User: The target is alpha-ribazole phosphatase from Selenomonadaceae: MVKVVFVRHGQTEWNVSGRYQGQSDVALSAAGLAQAEKLAAEFPVAKLDAIYASDLVRARVTAETVAQRFGLPVQLEPAFRELSFGDWEGLTYEEIVAAWPDAMRNFLAHPDILEVPNGESFPAVQQRALERLHELLAKHEGQTIMIAAHGAVLRTMLAAALHMPLQYLWSIRQFNTAVNIVRYDADGNPTVELLNSTAHLGELR

The starting antibody Fv, numbered sequentially along each chain, is: VH: QVQLVQSGAEVKKPGASVKVSCKAFGYTFKKYKIHWVRQAPGQGLEWVGWILPAIGLTNYAQKFQGRVTMTRDTSISTAYMELSRLRSDDTAVYYCARRLNGSSGFAIWGQGTMVTVSS VL: DIQMTQSPSSVSASVGDRVTIACRASESIYDKLNWYQQRPGKAPQLLIYAASNLQSGVPSRFSGSGSGTDFTLTINSLQPEDFATYYCQQYLTGRWTFGGGTKLEIK

Here is the predicted structure of the unmutated complex.
């Protein structure tokens, strides 16, 4: 059995301004740093055996903040990087819908078939994330691990844990520093125990 | 086939402006950013900026901010780069370029436009 | 902006040699690095994207490696047509920067 604590990174300035981030290396805002501190202080499990994070700075720093409390190193994992939004990166919803109305429709209603110019597909992100996750599950039998990552990549892994088609992945909300807990049995079968919790923030976000 | 074709060589005096064109073929012009890159004789490559043709949004390298203006005419699938208050060190070949899906680099380049600034 | 430093600035080599060109970023750019070849009088051509992926139509004697701040382009079994200048380029931020170039000369 492996317990995995999935965490989305804290707030960035591009979250505030509504700009698509993807693999652009946007840092945490002051509020995002504060969210990471609250996450560490109120972390929902008492024991962690390993901490992994996307190597993008917003996820890495969120994980490092938690890691200080547990005395563990953060292990950097490119496989958990956010979906590359390609030419959408740095743009707002309004700018994207003006340039690519049909692609924005698919992003909202059919993310499973979305084609972003110079970006990744959601199925490709799910594949790379799940491949690495399954390797980590085999490595950590009997243990509890944390994975810090991003809104889209987390949803692809949570959708898999819920047996959801990717078309519906937006039914899974992921707030900044949201916590999710999935228990995987010896055969890799998932049970979702917690989804999108922001209890550590002490208020509704 | 995807292709970018640029306007011909220009000779300008210091203080003038130059406007280079880049006509796109073989793809939906509005959908992809056009980048501009320059190269002074005997020197390296220098990114100038990009334009997103659908909405005219631009992003300029800090060095060119205030002197470069990028525009487009979507009816003829053409991007433009205008550089003002020319100096002798603006003498360079100016390229337009774009990324291709499945590649993160500039896979498609125009042939280049030589701009000579001489007093 | 992220500074890209290439070394050496030039190298002389013979046909059949193995040549290695280095590129260093002033801060981590992960794998967000491209390599270009530019022959005299020609536009640059993309060789390698995302640090290690060979662009379509590029001979297999070219390879790229590295991540973070240190990257390498390797040419195995140098051919006469490989006489050119090579540039690295980061694309992590919304402001692209090129290295200063490495001129490869045939002895």
């Amino acid at each position: 059995m492996v317990k995995v604590v999935f965490v989305r990174h804290g707030q960035t300035e591009w979250n505030v301004s509504g700009r698509y981030q993807g693999q652009s290396d946007v840092a945490l805002s002051a509020a995002g740093l504060a969210q990471a501190e609250k996450l560490a202080a109120e972390f929902p499990v008492a024991k962690l055996d390993a901490i992994y994070a996307s190597d993008l700075v917003r996820a890495r720093v969120t994980a490092e903040t938690v890691a200080q409390r547990f005395g563990l190193p953060v292990q950097l994992e490119p496989a958990f990087r956010e979906l590359s939004f390609g030419d959408w990166e740095g743009l707002t919803y309004e700018e994207i819908v003006a340039a690519w109305p049909d692609a924005m429709r698919n992003f909202l209603a059919h993310p499973d078939i979305l084609e972003v110019p110079n970006g990744e597909s959601f199925p490709a992100v799910q594949q790379r994330a799940l491949e690495r996750l399954h390797e980590l599950l085999a490595k950590h039998e009997g243990q509890t691990i944390m994975i810090a990552a991003h809104g889209a990549v987390l949803r692809t892994m949570l959708a898999a844990a819920l047996h959801m088609p990717l078309q519906y992945l937006w039914s899974i909300r992921q707030f900044n520093t949201a916590v999710n807990i999935v228990r995987y049995d010896a055969d890799g079968n998932p049970t979702v125990e917690l989804l999108n919790s922001t209890a550590h923030l002490g208020e509704l976000r | 086939q995807v292709q970018l074709v640029q306007s011909g060589a220009e000779v300008k005096k210091p203080g003038a402006s130059v406007k280079v064109s880049c006509k796109a073929f073989g793809y939906t012009f509005k959908k992809y950013k056009i980048h501009w890159v320059r190269q002074a004789p005997g020197q390296g490559l220098e990114w100038v900026g990009w334009i997103l043709p659908a909405i005219g949004l631009t992003n300029y390298a800090q060095k060119f901010q205030g002197r470069v203006t990028m525009t487009r005419d979507t009816s003829i699938s053409t991007a433009y780069m205008e550089l003002s208050r020319l100096r002798s060190d603006d003498t360079a070949v100016y390229y337009c370029a774009r990324r291709l899906n499945g590649s993160s680099g500039f896979a498609i380049w125009g042939q280049g436009t030589m701009v000579t600034v001489s007093s | 902006d992220i500074q890209m430093t290439q070394s050496p600035s030039s190298v002389s080599a013979s046909v059949g040699d193995r040549v290695t060109i280095a590129c260093r970023a002033s801060e981590s750019i992960y794998d967000k690095l491209n390599w270009y070849q530019q022959r005299p009088g020609k536009a640059p051509q993309l060789l390698i994207y995302a640090a290690s992926n060979l662009q379509s139509g590029v001979p297999s004697r070219f390879s790229g490696s590295g991540s973070g701040t240190d990257f390498t382009l390797t040419i195995n079994s140098l051919q006469p047509e490989d006489f050119a200048t090579y540039y690295c380029q980061q694309y992590l931020t919304g402001r692209w920067t090129f290295g200063g170039g490495t001129k490869l000369e045939i002895k």

None of these binders has been made or tested, so every structure and outcome is a prediction.

What is the predicted binding consequence of heavy R99G?

Reply: Decline. Heavy R99, in CDR-H3, forms a salt bridge with target D87 and rests against N118. Glycine has no side chain to do either, though the variant has no reliable pose to inspect. The start remains the incumbent.

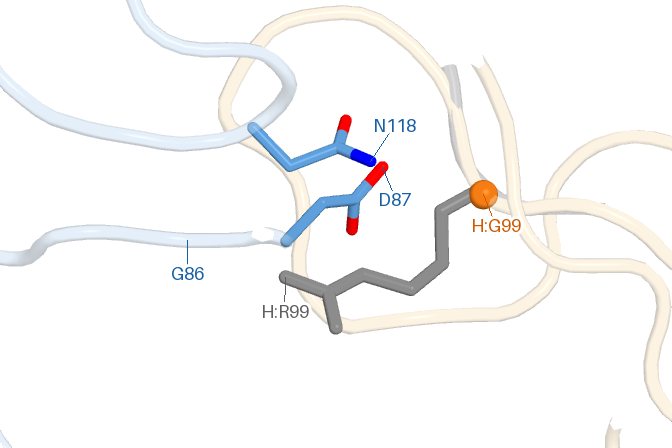
Heavy R99G near target G86, D87 and N118, with the old side chain gray, the new one orange and target residues blue. These views use one predicted model apiece and draw its polar contacts as dashes; the discussion ignores those that don't recur across predictions.

User: Is heavy K33N predicted to retain less affinity than the incumbent?

Reply: Yes, it retains less. Heavy K33, in CDR-H1, only grazes target D87 and E89. Its positive charge may suit that acidic loop, but the asparagine variant cannot be placed with confidence.

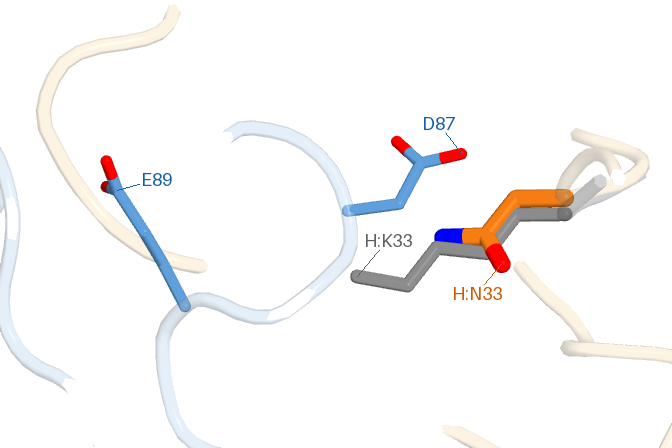
Heavy K33N, laid onto the earlier design's pose, near target D87 and E89.

User: Good or bad for predicted binding: light Y30R?

Reply: Bad. Light Y30, in CDR-L1, lies against target D25, D55 and L56, hydrogen bonding to D25 and the backbones of D55 and V57. Arginine's contacts are uncertain, but a positive charge near the aspartates is apparently not enough.

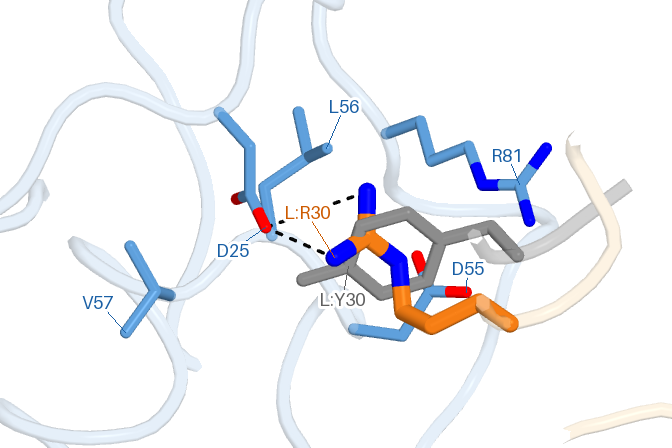
Light Y30R near target D25, D55, L56, V57 and R81.

User: What verdict describes the modelled effect of light Y30G?

Reply: Decline. Glycine gives up the tyrosine's ring and hydroxyl, and no trustworthy pose emerges. This position probably needs a side chain to cover the target surface.

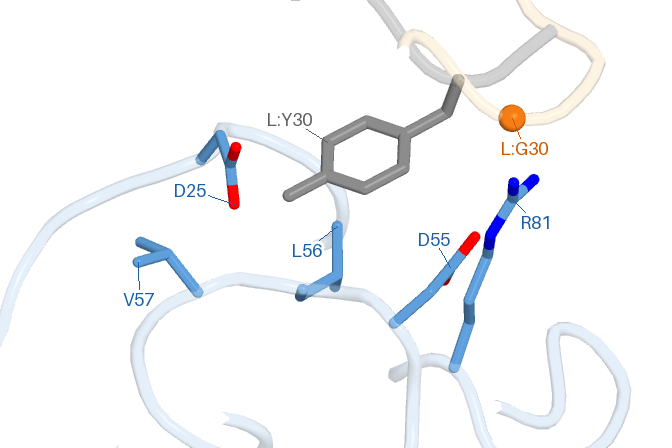
Light Y30G near target D25, D55, L56 and V57.

User: Should I expect less affinity from light L92R?

Reply: Yes, less is predicted. Light L92, in CDR-L3, rests on target D25. Arginine could in principle pair with that acid, but its placement is unresolved, and so is the cause of the loss.

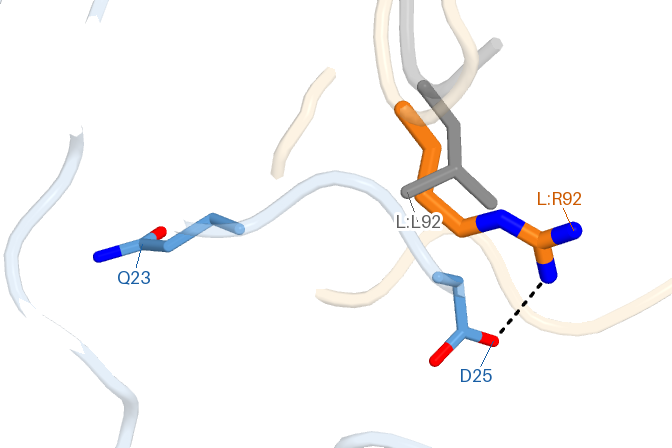
Light L92R near target Q23 and D25.

User: Is light Y30L good or bad for computed binding?

Reply: Good, by a large margin, and this design becomes the incumbent. Leucine keeps contact with target D55 while shedding the tyrosine's hydrogen bonds. Elsewhere, heavy K31 loses contact with target P117, and heavy R99 its salt bridge to D87. These losses do not explain a gain. Considering arginine and glycine too, I infer that a medium-sized nonpolar side chain fits best.

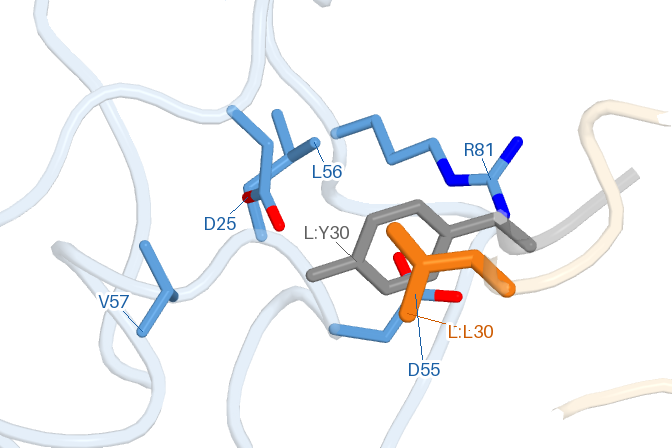
Light Y30L near target D25, D55, L56 and V57.

User: What does heavy K31V do to predicted binding?

Reply: Nothing. Lysine and valine at this CDR-H1 position both lean on target W100 and hydrogen bond to it through their own backbone, which may be why they fare about equally. The incumbent keeps lysine.

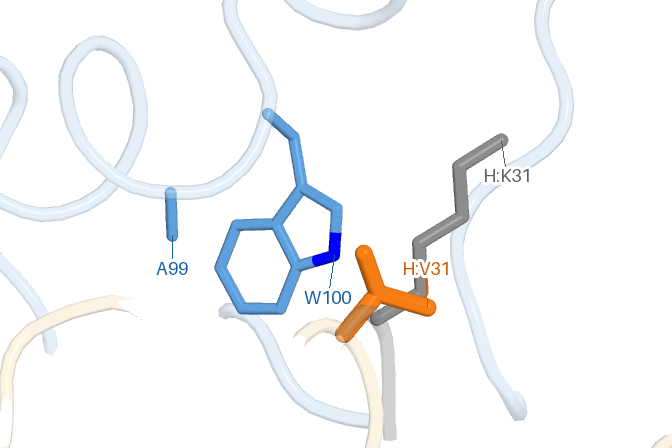
Heavy K31V near target A99 and W100.

User: With light L30 in place, does heavy R99G lower the expected affinity?

Reply: Yes, it lowers it. Here heavy R99 lies against target N118 without the D87 salt bridge, and glycine hardly reaches N118. That suggests the side chain's bulk matters apart from its charge.

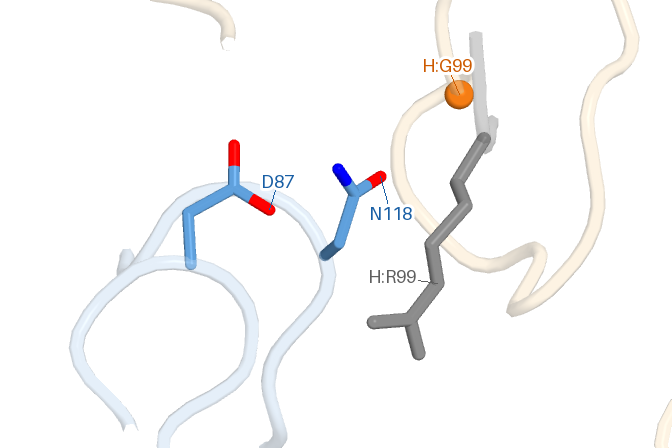
Heavy R99G near target D87 and N118.

User: Good or bad for modelled binding: heavy Y32V?

Reply: Bad. Heavy Y32, in CDR-H1, sits against target P117, a pairing that suits an aromatic ring, whereas valine merely brushes D87. Heavy I55 also loses contact with target A99. Heavy R99 regains its salt bridge to D87, apparently without making up the difference.

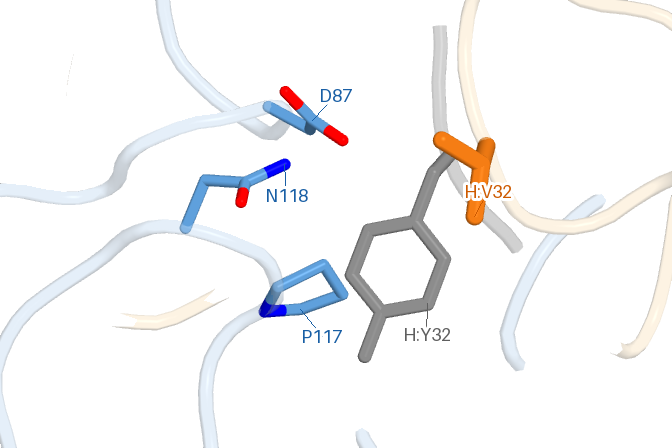
Heavy Y32V near target D87, P117 and N118.

User: Give me a verdict on the predicted consequence of light L92N.

Reply: Improvement. Asparagine touches target D25 more lightly than leucine does. Meanwhile, light K32 settles against target Q23, shifts its hydrogen bond to that residue's backbone, and no longer sits close to the like charge of R81. A small, neutral polar residue may suit this polar spot better than leucine or arginine. The replacement is carried forward.

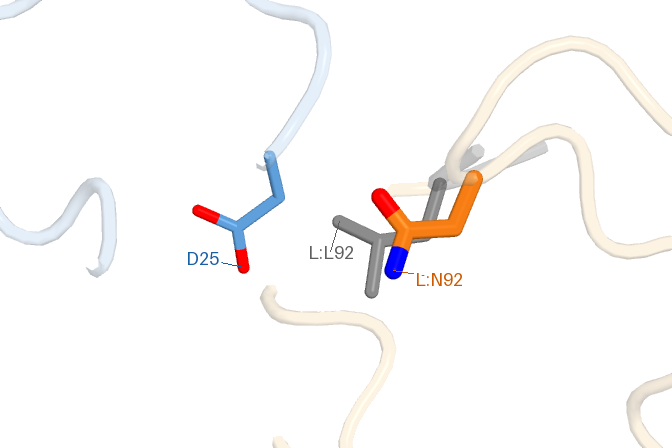
Light L92N beside target D25.

User: Does heavy R99L retain less computed affinity than the incumbent?

Reply: No, about the same. Leucine rests on target N118 as arginine does, and heavy K33 loses a backbone hydrogen bond to target D87 at no evident cost. Alongside the glycine results, this points to a need for bulk more than charge. Arginine stays.

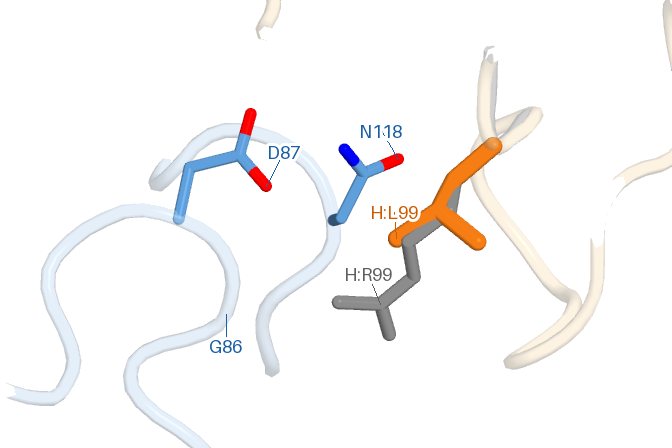
Heavy R99L near target G86, D87 and N118.

User: Is heavy I55W/L100S good or bad for predicted binding?

Reply: Very bad. Heavy I55, in CDR-H2, fits against the target helix at E95, A98 and A99, while heavy L100, in CDR-H3, just grazes N118. The variant has no dependable pose. Tryptophan may be too large beside the helix, but neither replacement can be blamed separately.

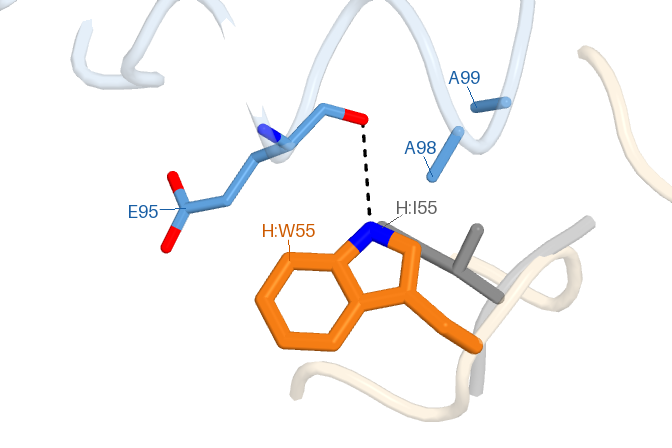
Heavy I55W near target E95, A98 and A99.

User: Sum up the modelled effect of heavy L57D.

Reply: Decline, and a large one. Heavy L57, in CDR-H2, makes only glancing contact with target L91 and E95. Aspartate puts a negative charge close to E95, so repulsion is the likely cause.

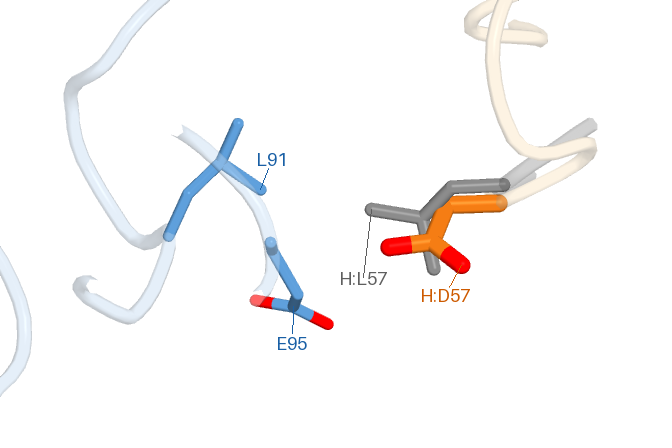
Heavy L57D near target L91 and E95.

User: Is heavy A54R expected to hold less affinity?

Reply: Yes, far less. Heavy A54, also in CDR-H2, sits against target A99. Arginine keeps that contact and reaches P101, while heavy K33 loses its backbone hydrogen bond to target D87. Heavy R99L loses that bond harmlessly, so the contacts leave the drop unexplained. A long, charged side chain may be hard to accommodate here.

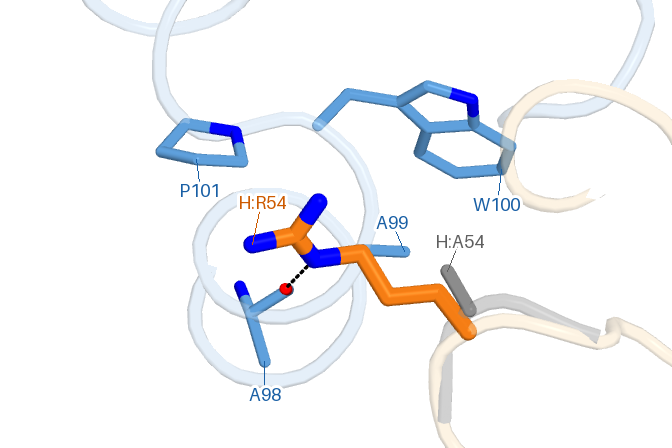
Heavy A54R near target A98, A99, W100 and P101.

User: Good or bad for computed binding: light K32M/G94I?

Reply: Good, and both replacements join the incumbent. In CDR-L1, methionine stays against target Q23 but gives up lysine's hydrogen bond to its backbone. In CDR-L3, isoleucine brushes target W14 and S24, where glycine has no steady contact. Light L30 also firms up against target D55, and light N92 gains a hydrogen bond to D25. Removing a charge or adding nonpolar surface could each help, and this design does not separate them.

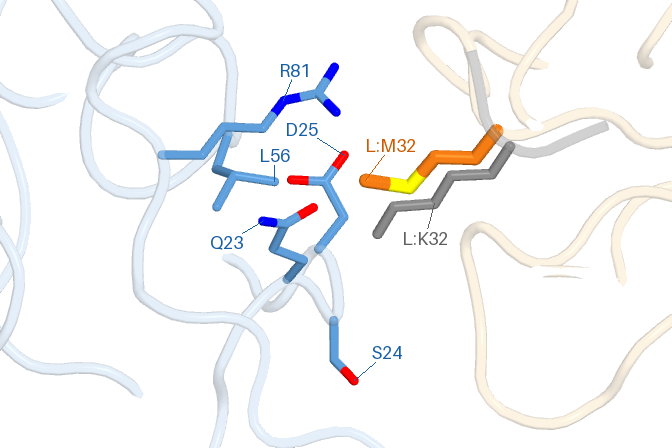
Light K32M near target Q23, S24, D25, L56 and R81.

User: What is predicted for heavy I55L/light L30Y?

Reply: Decline, a steep one. Heavy L55 meets target E95, A98 and A99 just as isoleucine does, though heavy L57 loses contact with E95. Light Y30 gives up leucine's contact with target L56, lying against D25 and D55 and hydrogen bonding to D25 and the D55 backbone. The earlier light Y30L result makes tyrosine the likelier culprit, but heavy I55L is not assessed alone. The incumbent stands.

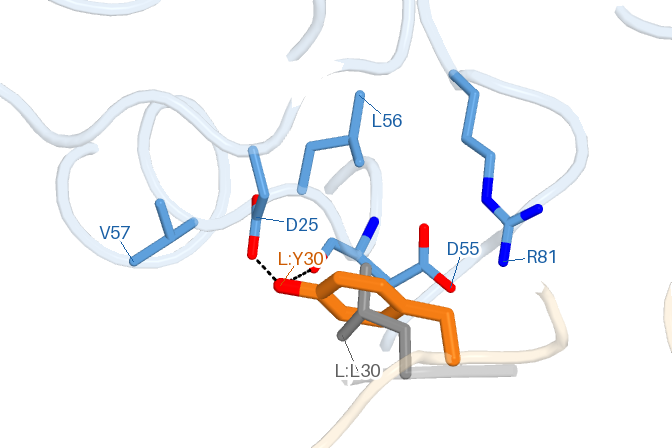
Light L30Y near target D25, D55, L56 and V57.

User: Which design is best overall?

Reply: The one carrying light Y30L/K32M/L92N/G94I, with the heavy chain unchanged. It is predicted to bind far better than the start, and its interface is modelled with confidence.

Its sequence is: VH: QVQLVQSGAEVKKPGASVKVSCKAFGYTFKKYKIHWVRQAPGQGLEWVGWILPAIGLTNYAQKFQGRVTMTRDTSISTAYMELSRLRSDDTAVYYCARRLNGSSGFAIWGQGTMVTVSS VL: DIQMTQSPSSVSASVGDRVTIACRASESILDMLNWYQQRPGKAPQLLIYAASNLQSGVPSRFSGSGSGTDFTLTINSLQPEDFATYYCQQYNTIRWTFGGGTKLEIK

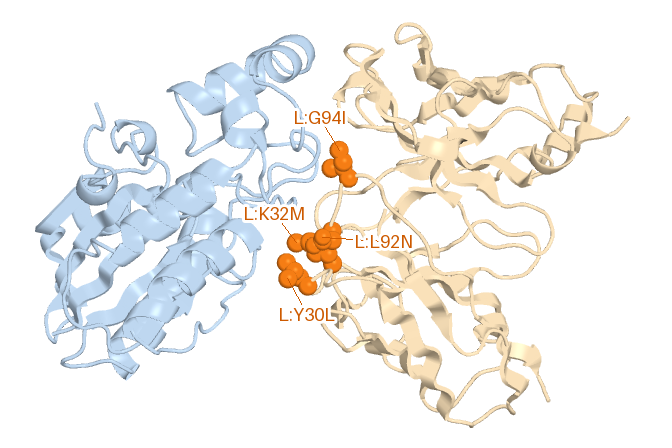
The final complex, with the target pale blue, the binder pale orange and side chains that differ from the start as orange spheres.

User: What does this target want from a binder?

Reply: On the light chain, the predictions favor a medium-sized nonpolar residue at 30 against target D55 and L56, and a small polar one at 92 beside D25. Nonpolar light M32 and I94 are favored as a pair. Light D31 supplies a salt bridge to target R81, though it is never varied.

On the heavy chain, they favor an aromatic ring at 32 against target P117, lysine at 33 beside D87, and enough bulk at 99 to reach N118, whether arginine or leucine. Heavy 31 accepts lysine or valine. Along the target helix, the best design keeps small heavy A54 and aliphatic I55 and L57. Heavy L52 rests on target W100 and heavy N101 hydrogen bonds to N118, both unvaried.

The predictions argue against glycine at heavy 99 or light 30, tyrosine at light 30, an acid at heavy 57, and arginine at heavy 54, light 30 or light 92. At this site, side chains that fit appear to count for more than extra hydrogen bonds or salt bridges.